# Nanobody replacements against a Coriobacteriales RidA family protein

Target, a RidA family protein from Coriobacteriales: MYSIFTPDAPQPSGTFSQGASAARYVFVSGQLPIDPASGVLRDASIGVQTVQVIRNVEAVLADVGLGIDSVCKVTLFLTDLNDLEAVDEVCSERFEKPYPARSVVGVSALPHGASIQMECVACR

Starting nanobody, numbered sequentially along the chain: QVQLVESGGGLAKPGGSLRLSCVATGTIYRIIIMGWYRQAPGKDRELVAEIFSSRHAHYADSVKGRFTISRDDAKNAVYLQMSDLKSEDTAVYYCNIFEGRRTARKKKFEEYWGQGTRVTVSS

Backbone model:
């Protein structure tokens, strides 16, 4: 098992890695909509924050030579489930068929006051 | 180079109306998100409204029922019709867009911001 690190995604601030590679699977830690350059949460807009979490997932995957098309499972954490339609609008610009398996979970809060967190598993 | 040209700001009385416009110029592939943000003196920038290519729109609670966002993809334009204006609406309003770009090797998002247009609501 190998830990993944890239300066192009938010720095981890705890007992976790940005991702991990194990056999043919790559596990991407839940990405918050933090701009990796500034270290600051993006504007409180579901559209903007969804763009940023996708960028952060892509950056982690790129470090191991993968793209969003290698994602086989997505878990979305939303503080407001009514946001799912907007999230899908943004995701439709990046994800193509065949779509990954997916779970969507409503939560009371996310770190830093984020509206969305995205966790992914990719397969080589 | 994409540039955003904002217009329509100015002075209004409480209960009045204004219409903000933002036109994106330059070589544009596809605009996926268009939005209006505002920043009042001493406050953080906040979302006012955003609209997706499907025409689905999302509004801040403080403006629901009073403001309407719309987009014209033929002109690469986004509009904010502001009605029943209140002093709390006084701010600099910023246009924001996200362009979906497809290159031979990858897809990416590009983000652009306008310079801002001032709206003042006072009696």
């Amino acid at each position: 098992m190998y830990s993944i690190f890239t300066p192009d995604a938010p720095q981890p601030s705890g007992t976790f890695s940005q991702g991990a590679s194990a056999a043919r699977y790559v596990f991407v830690s839940g990405q918050l909509p933090i701009d990796p350059a500034s270290g600051v949460l993006r504007d409180a807009s579901i559209g903007v924050q969804t763009v940023q979490v996708i960028r952060n997932v892509e950056a982690v995957l790129a470090d191991v030579g993968l793209g969003i098309d290698s994602v086989c499972k997505v878990t979305l954490f939303l503080t407001d489930l009514n946001d799912l339609e907007a999230v899908d609008e943004v995701c439709s610009e990046r994800f193509e068929k065949p779509y990954p398996a997916r779970s969507v979970v409503g939560v009371s809060a996310l770190p830093h006051g984020a509206s969305i967190q995205m966790e992914c598993v990719a397969c080589r | 180079q994409v540039q955003l040209v904002e217009s329509g700001g100015g002075l209004a009385k409480p209960g009045g109306s204004l219409r903000l416009s933002c036109v994106a110029t330059g070589t544009i592939y596809r605009i996926i998100i268009m939005g209006w943000y505002r920043q009042a003196p001493g406050k953080d920038r906040e979302l006012v409204a955003e609209i997706f290519s499907s025409r689905h729109a999302h509004y801040a609670d403080s403006v629901k029922g009073r403001f309407t966002i719309s987009r014209d993809d033929a002109k690469n334009a986004v509009y904010l019709q502001m009605s029943d204006l209140k002093s709390e609406d006084t701010a600099v309003y910023y246009c924001n867009i996200f362009e979906g770009r497809r290159t031979a090797r990858k897809k990416k998002f590009e983000e652009y911001w306008g310079q801002g247009t001032r709206v003042t609501v006072s009696s």

All structures and outcomes here were computed by a structure prediction model, not measured, and real binding may differ.

## E50→Q, S54→H and F109→L

In the binder's CDR2, E50 hydrogen-bonded to target S45 and S54 to target E89. In CDR3, F109 lay against target V51, V90, E93 and R94 and made a backbone hydrogen bond to R55.

Per the model, these replacements probably impaired recognition of the target severely. The variant could not be placed reliably, and the starting design remained the parent. Leucine may have underfilled the aromatic ring's site, but the CDR2 changes could equally have been responsible.

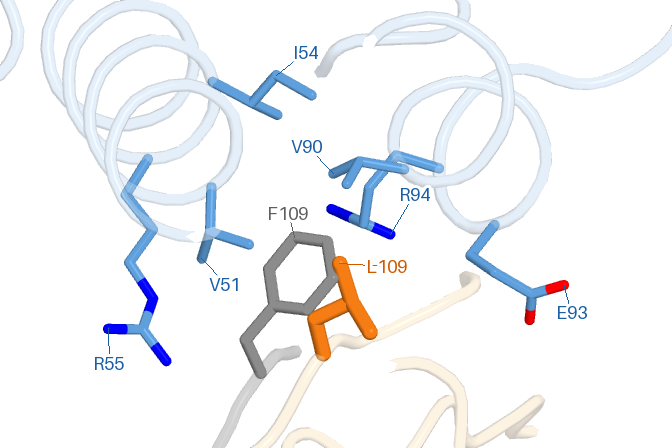
F109→L beside target V51, I54, R55, V90, E93 and R94, with the old side chain gray, the new one orange and target residues blue. Here and below, any dashes link polar atoms that lie close in one sampled model; the discussion ignores those that don't recur across predictions.

## S54→Q and F98→Y

Binder S54 hydrogen-bonded to target E89, while F98 in CDR3 rested on target V48 and V51.

The pair was predicted to lower affinity sharply and was dropped. No trustworthy pose emerged. A tyrosine hydroxyl may be unwelcome beside valines, or glutamine too long for the serine's place.

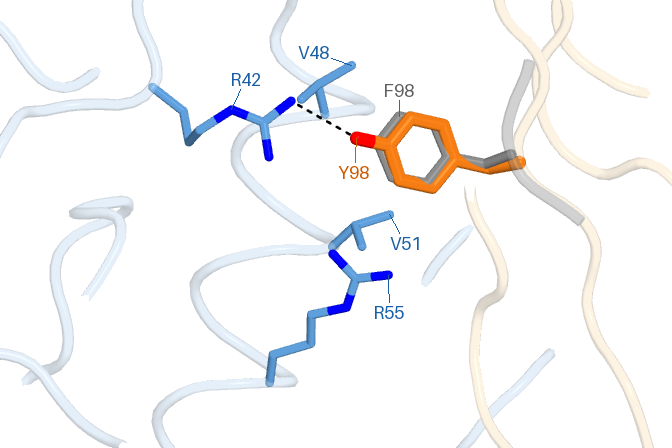
F98→Y near target R42, V48, V51 and R55.

## R30→G

R30, in the binder's CDR1, formed a salt bridge with target E93.

The variant was likely on par with the parent as a binder, and arginine stayed. Glycine made no lasting contact, suggesting that the bridge contributed little, as is common for ion pairs exposed to water.

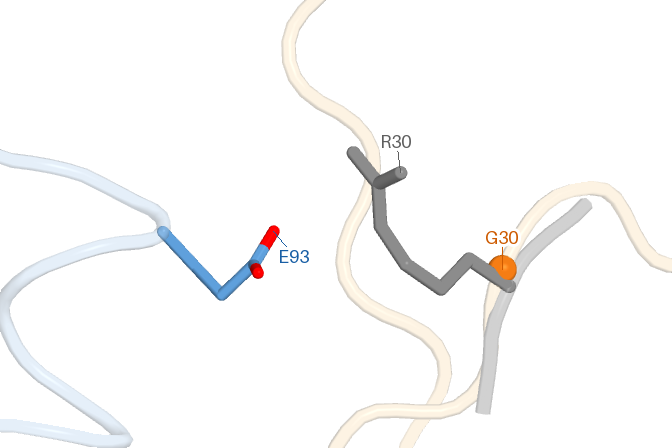
R30→G beside target E93.

## H56→I and F98→I

Binder H56 in CDR2 touched target E85, and F98 covered target V48 and V51.

Per the model, the isoleucines probably enhanced recognition, and this variant became the parent. I56 still touched target E85, while I98 met only V51. Binder S53 and S54 gained backbone hydrogen bonds to target E89, and binder E111 gained a salt bridge to target R55. Smaller side chains may have let the neighbors settle closer, though neither replacement was tested alone.

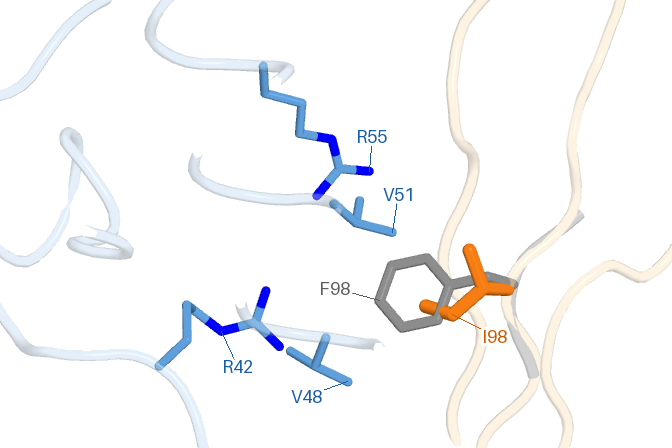
F98→I near target R42, V48, V51 and R55.

## F52→L, S53→R and E111→D

In CDR2, F52 contacted target G47, A86, E89 and V90, and S53 hydrogen-bonded to target E89 through backbone and side chain. E111 in CDR3 paired with target R42 and R55.

Together these probably boosted modelled affinity, and all three were carried forward. L52 touched only target A86 and E89, R53 kept the backbone bond, and D111 still bridged to the arginines. Binder I33 reached target V48, and framework L47 gained contact with target A44 and a backbone bond to D43. Binder Y37 and R45 let go of target D43, and binder E50 now bonded to the backbone of target S45 instead of its side chain. This looked like a small reseating, perhaps allowed by the smaller leucine.

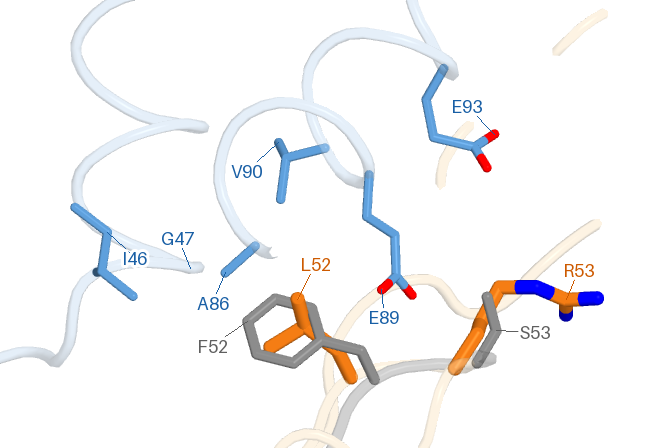
F52→L and S53→R near target I46, G47, A86, E89, V90 and E93.

## I32→K, E50→F and F109→H

Binder I32 in CDR1 leaned on target E93, and E50 hydrogen-bonded to the backbone of target S45, G47 and V48. F109 spanned target V51, I54, R55, V90, E93 and R94.

The result was likely a far poorer binder than the parent and was discarded. The model found no dependable pose. Phenylalanine cannot accept the backbone bonds that a carboxylate can, and histidine is polar for a partly hydrophobic site, so several causes were plausible.

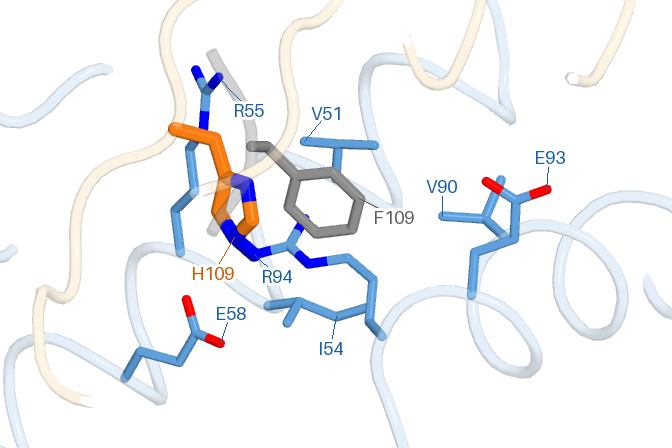
F109→H among target V51, I54, R55, E58, V90, E93 and R94.

## I56→V and K107→R

Binder I56 touched target E85 and A86. K107 in CDR3 lay along target R94, made a backbone bond to it and formed a salt bridge with target E96.

Per the model, the pair probably left recognition intact, and the parent was retained. V56 had no consistent contact, and R107 only grazed target R94. The lost contacts therefore seemed peripheral.

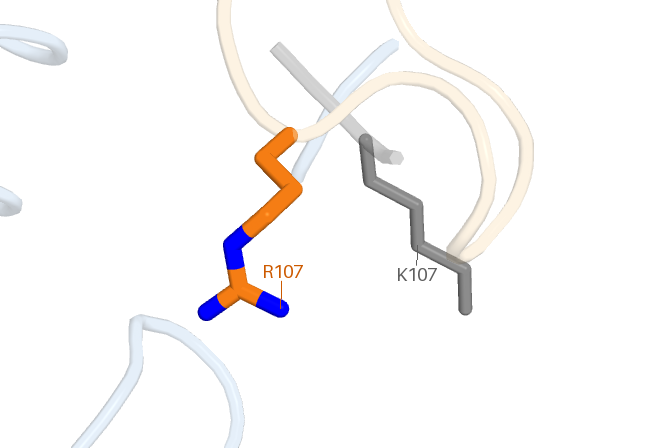
K107→R, with the old binder laid onto the new pose and no target residue near enough to draw.

## I33→D

I33, in the binder's CDR1, sat against target G47 and V48.

This single replacement was predicted to cut affinity drastically and was not kept. No reliable complex was obtained. Aspartate probably put a charge against a nonpolar surface, where nothing could make up for the water it would have to shed.

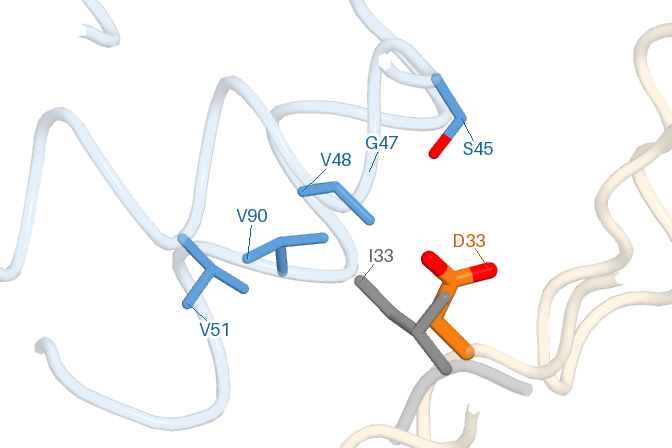
I33→D near target S45, G47, V48, V51 and V90.

## I32→P, I98→V and F109→S

Binder I32 contacted target E93, I98 contacted target V51, and F109 filled the site between target V51 and R94.

This variant was likely a much weaker binder than the parent, which stayed. Its position on the target was unresolved. Serine would leave the ring's site largely empty, although proline could also have distorted CDR1 and valine trimmed the neighboring packing.

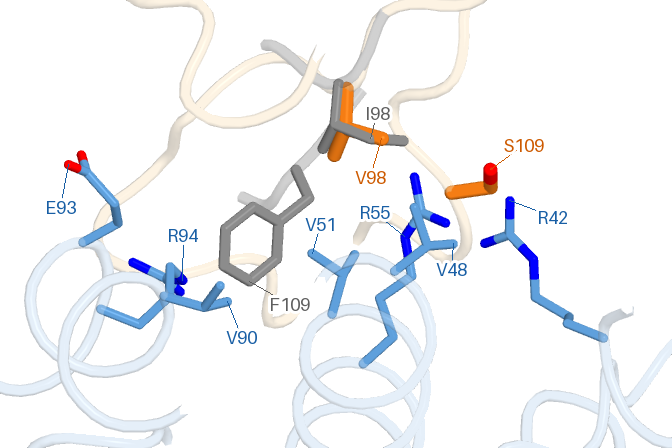
F109→S and I98→V, laid onto the parent's pose, near target R42, V48, V51, R55, V90, E93 and R94.

## I32→M, I98→V and D111→L

Binder I32 and I98 rested on target E93 and V51, respectively, and D111 paired with target R42 and R55.

Per the model, the combination probably harmed recognition badly, and it was dropped. M32 reached target V90 as well as E93, and V98 still met V51, but L111 only brushed its surroundings. Binder L47 also lost its backbone bond to target D43. Removing the charge facing the arginines was a plausible cause, though not an isolated one.

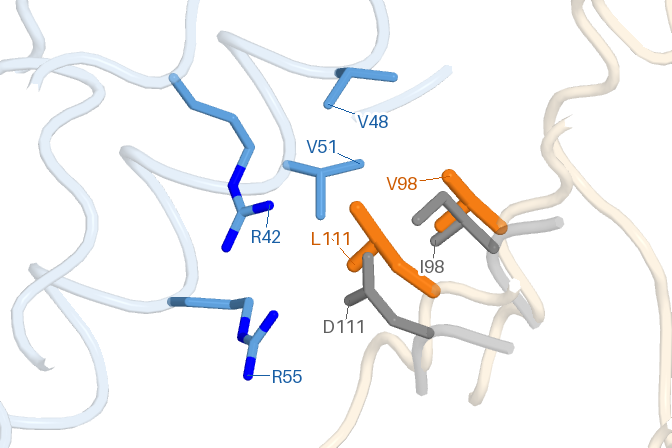
D111→L and I98→V near target R42, V48, V51 and R55.

## I32→Y

Binder I32 lay against target E93.

Tyrosine probably lowered predicted affinity, so isoleucine stayed. Y32 touched the same target residue, and the contacts did not explain the decline.

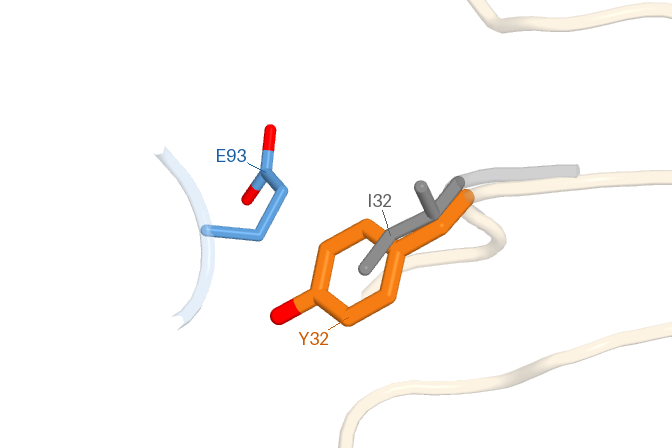
I32→Y beside target E93.

## I32→K, I56→M and F109→H

Binder I32 touched target E93, I56 touched target E85 and A86, and F109 occupied its broad site around target V51 and R94.

The variant was likely far inferior to the parent as a binder and was set aside. It had no credible pose. I32→K and F109→H had now fared badly with binder E50 left intact, casting suspicion on that pair without separating its members.

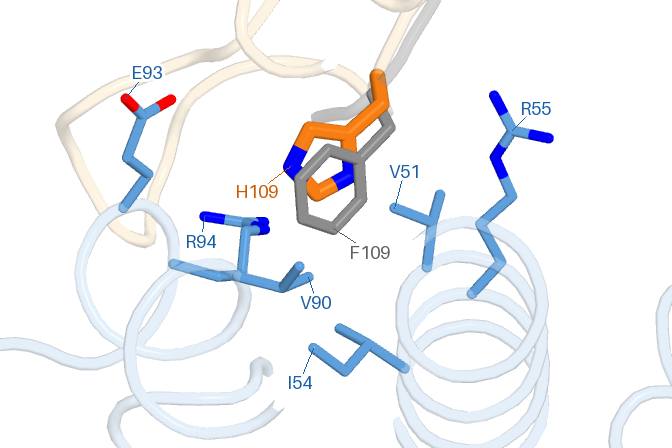
F109→H among target V51, I54, R55, V90, E93 and R94.

## S54→N, I56→L and D111→N

Binder S54 bonded to target E89 through backbone and side chain, I56 touched target E85 and A86, and D111 bridged to target R42 and R55.

Per the model, these replacements probably weakened recognition greatly, and none was kept. N54 retained a hydrogen bond to target E89 but not the backbone one, and L56 kept the same partners. N111 hardly reached target R42, and binder E50 lost its bonds to the backbone of target S45 and V48. Asparagine is close to aspartate in size, which pointed to the missing charge, although the CDR2 changes may have shared the blame.

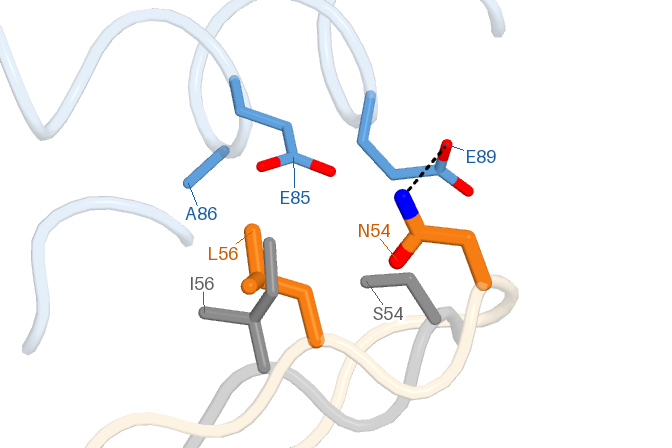
I56→L and S54→N near target E85, A86 and E89.

## R30→V, E110→F and D111→S

Binder R30 paired with target E93, E110 only skimmed target R55, and D111 paired with target R42 and R55.

The set was predicted to reduce affinity, and the parent stood. V30 made no stable contact, while F110 and S111 merely grazed target R55. Binder L47 slipped off target A44, and binder E50 off target G47. Since the arginine at binder position 30 had seemed dispensable, losing the CDR3 acids was the likelier cause.

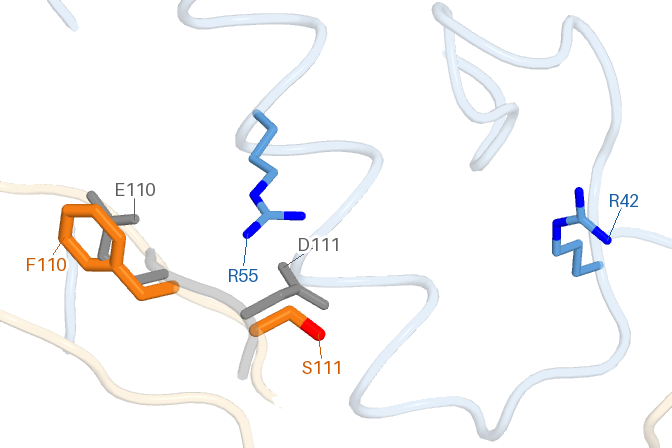
D111→S and E110→F near target R42 and R55.

## G100→L

G100, in the binder's CDR3, had no persistent contact with the target.

The leucine variant was likely a better binder than the parent and succeeded it. L100 packed against target E93, while binder F109 gave up target V90 and E93 but kept its other partners. Leucine probably covered the nonpolar stem of the glutamate, and replacing glycine may also have stiffened the loop.

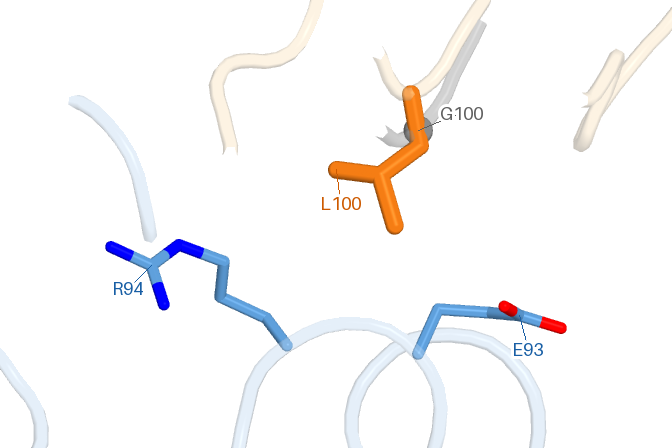
G100→L near target E93 and R94.

## L52→F

Binder L52 touched target A86 and E89.

Per the model, restoring phenylalanine probably impaired recognition, and leucine stayed. F52 regained target G47 and V90, and binder Y37 and R45 returned to target D43. However, binder I33 lost target V48, and the backbone bonds from binder L47 to target D43 and from binder E50 to target S45 disappeared. The ring apparently pushed the binder toward its earlier seating, so touching more residues was no advantage.

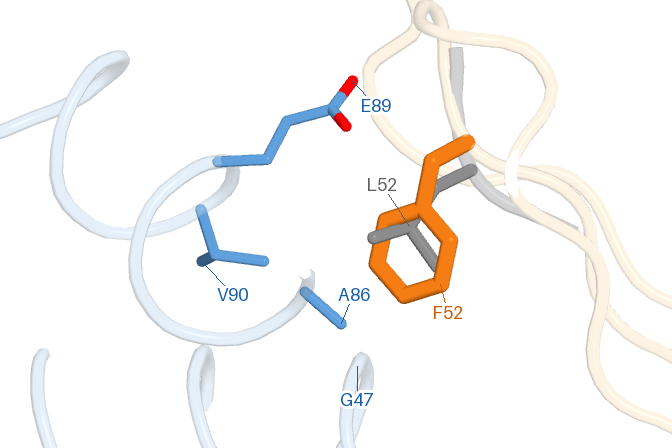
L52→F near target G47, A86, E89 and V90.

## L52→F and D111→E

Binder L52 rested on target A86 and E89, and D111 bridged to target R42 and R55.

The double reversion probably lowered computed affinity and was not adopted. F52 again spread onto target G47 and V90, and binder I33 again lost target V48. E111 paired with target R42 alone. Phenylalanine had caused a similar decline by itself, so this said little against glutamate.

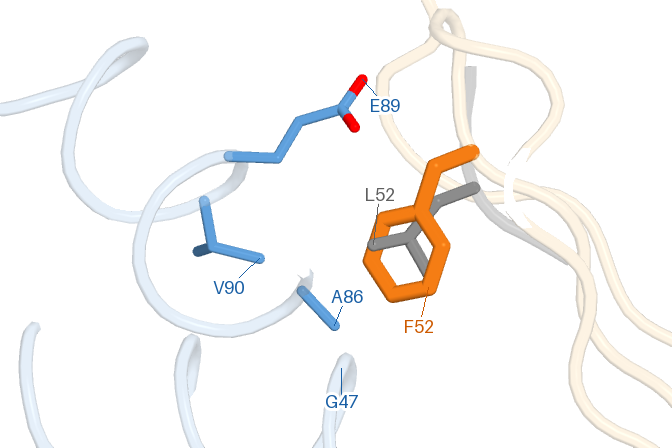
L52→F near target G47, A86, E89 and V90.

## R102→T

R102, in the binder's CDR3, did not engage the target consistently.

The variant was likely about as good a binder as the parent, which was kept. T102 made no regular contact either, as would be expected of a position outside the interface.

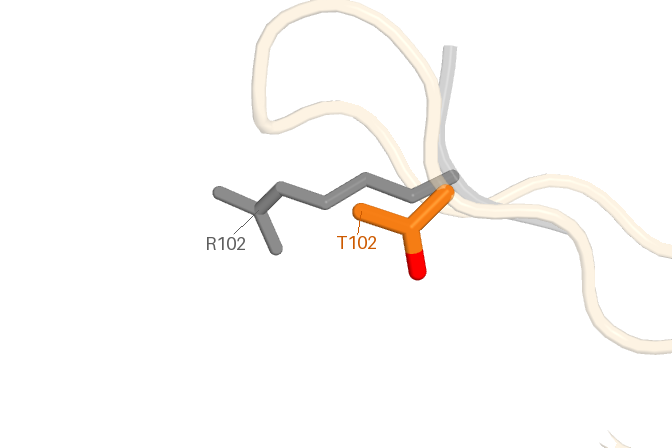
R102→T, with no target residue close enough to be drawn.

## The resulting design

The best design overall carried F52→L, S53→R, H56→I, F98→I, G100→L and E111→D. It was predicted to bind far better than the starting nanobody, with a confidently modelled interface.

Its sequence: QVQLVESGGGLAKPGGSLRLSCVATGTIYRIIIMGWYRQAPGKDRELVAEILRSRIAHYADSVKGRFTISRDDAKNAVYLQMSDLKSEDTAVYYCNIIELRRTARKKKFEDYWGQGTRVTVSS

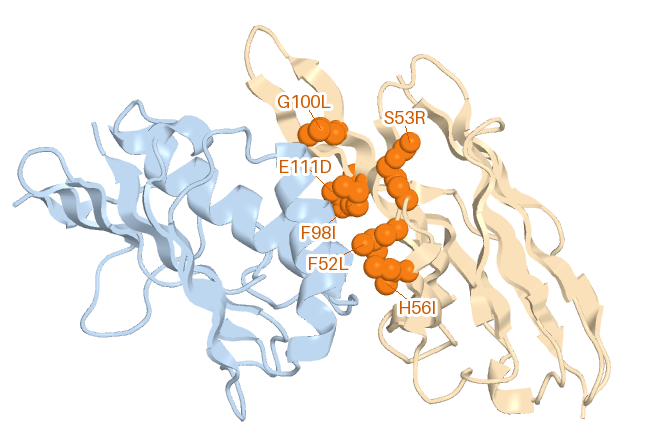
The whole final complex, with the target pale blue, the binder pale orange and side chains that differ from the start as orange spheres.

## What this target wants from a binder

The predictions favored nonpolar side chains over the helical surface around target G47, V48 and V51, supplied by binder I33, I98 and F109. Aspartate at 33 was strongly disfavored on its own. Every variant that replaced F109 lost a reliable pose, though always alongside other changes.

Size mattered along the target helix from E85 to E93. Leucine beat phenylalanine at binder 52, isoleucine beat tyrosine at 32, and leucine beat glycine at 100, each in a direct comparison. Medium aliphatic side chains were thus preferred to aromatic rings at 32 and 52.

Polar anchors framed this packing: an acid at binder 111 facing target R42 and R55, binder E50 against the backbone of target S45, G47 and V48, and binder S54 at target E89. All variants that neutralized 111 or replaced E50 or S54 fared worse, although none isolated the effect. The predictions favor keeping these anchors, while binder positions 30 and 102, and probably 56 and 107, leave more room for change.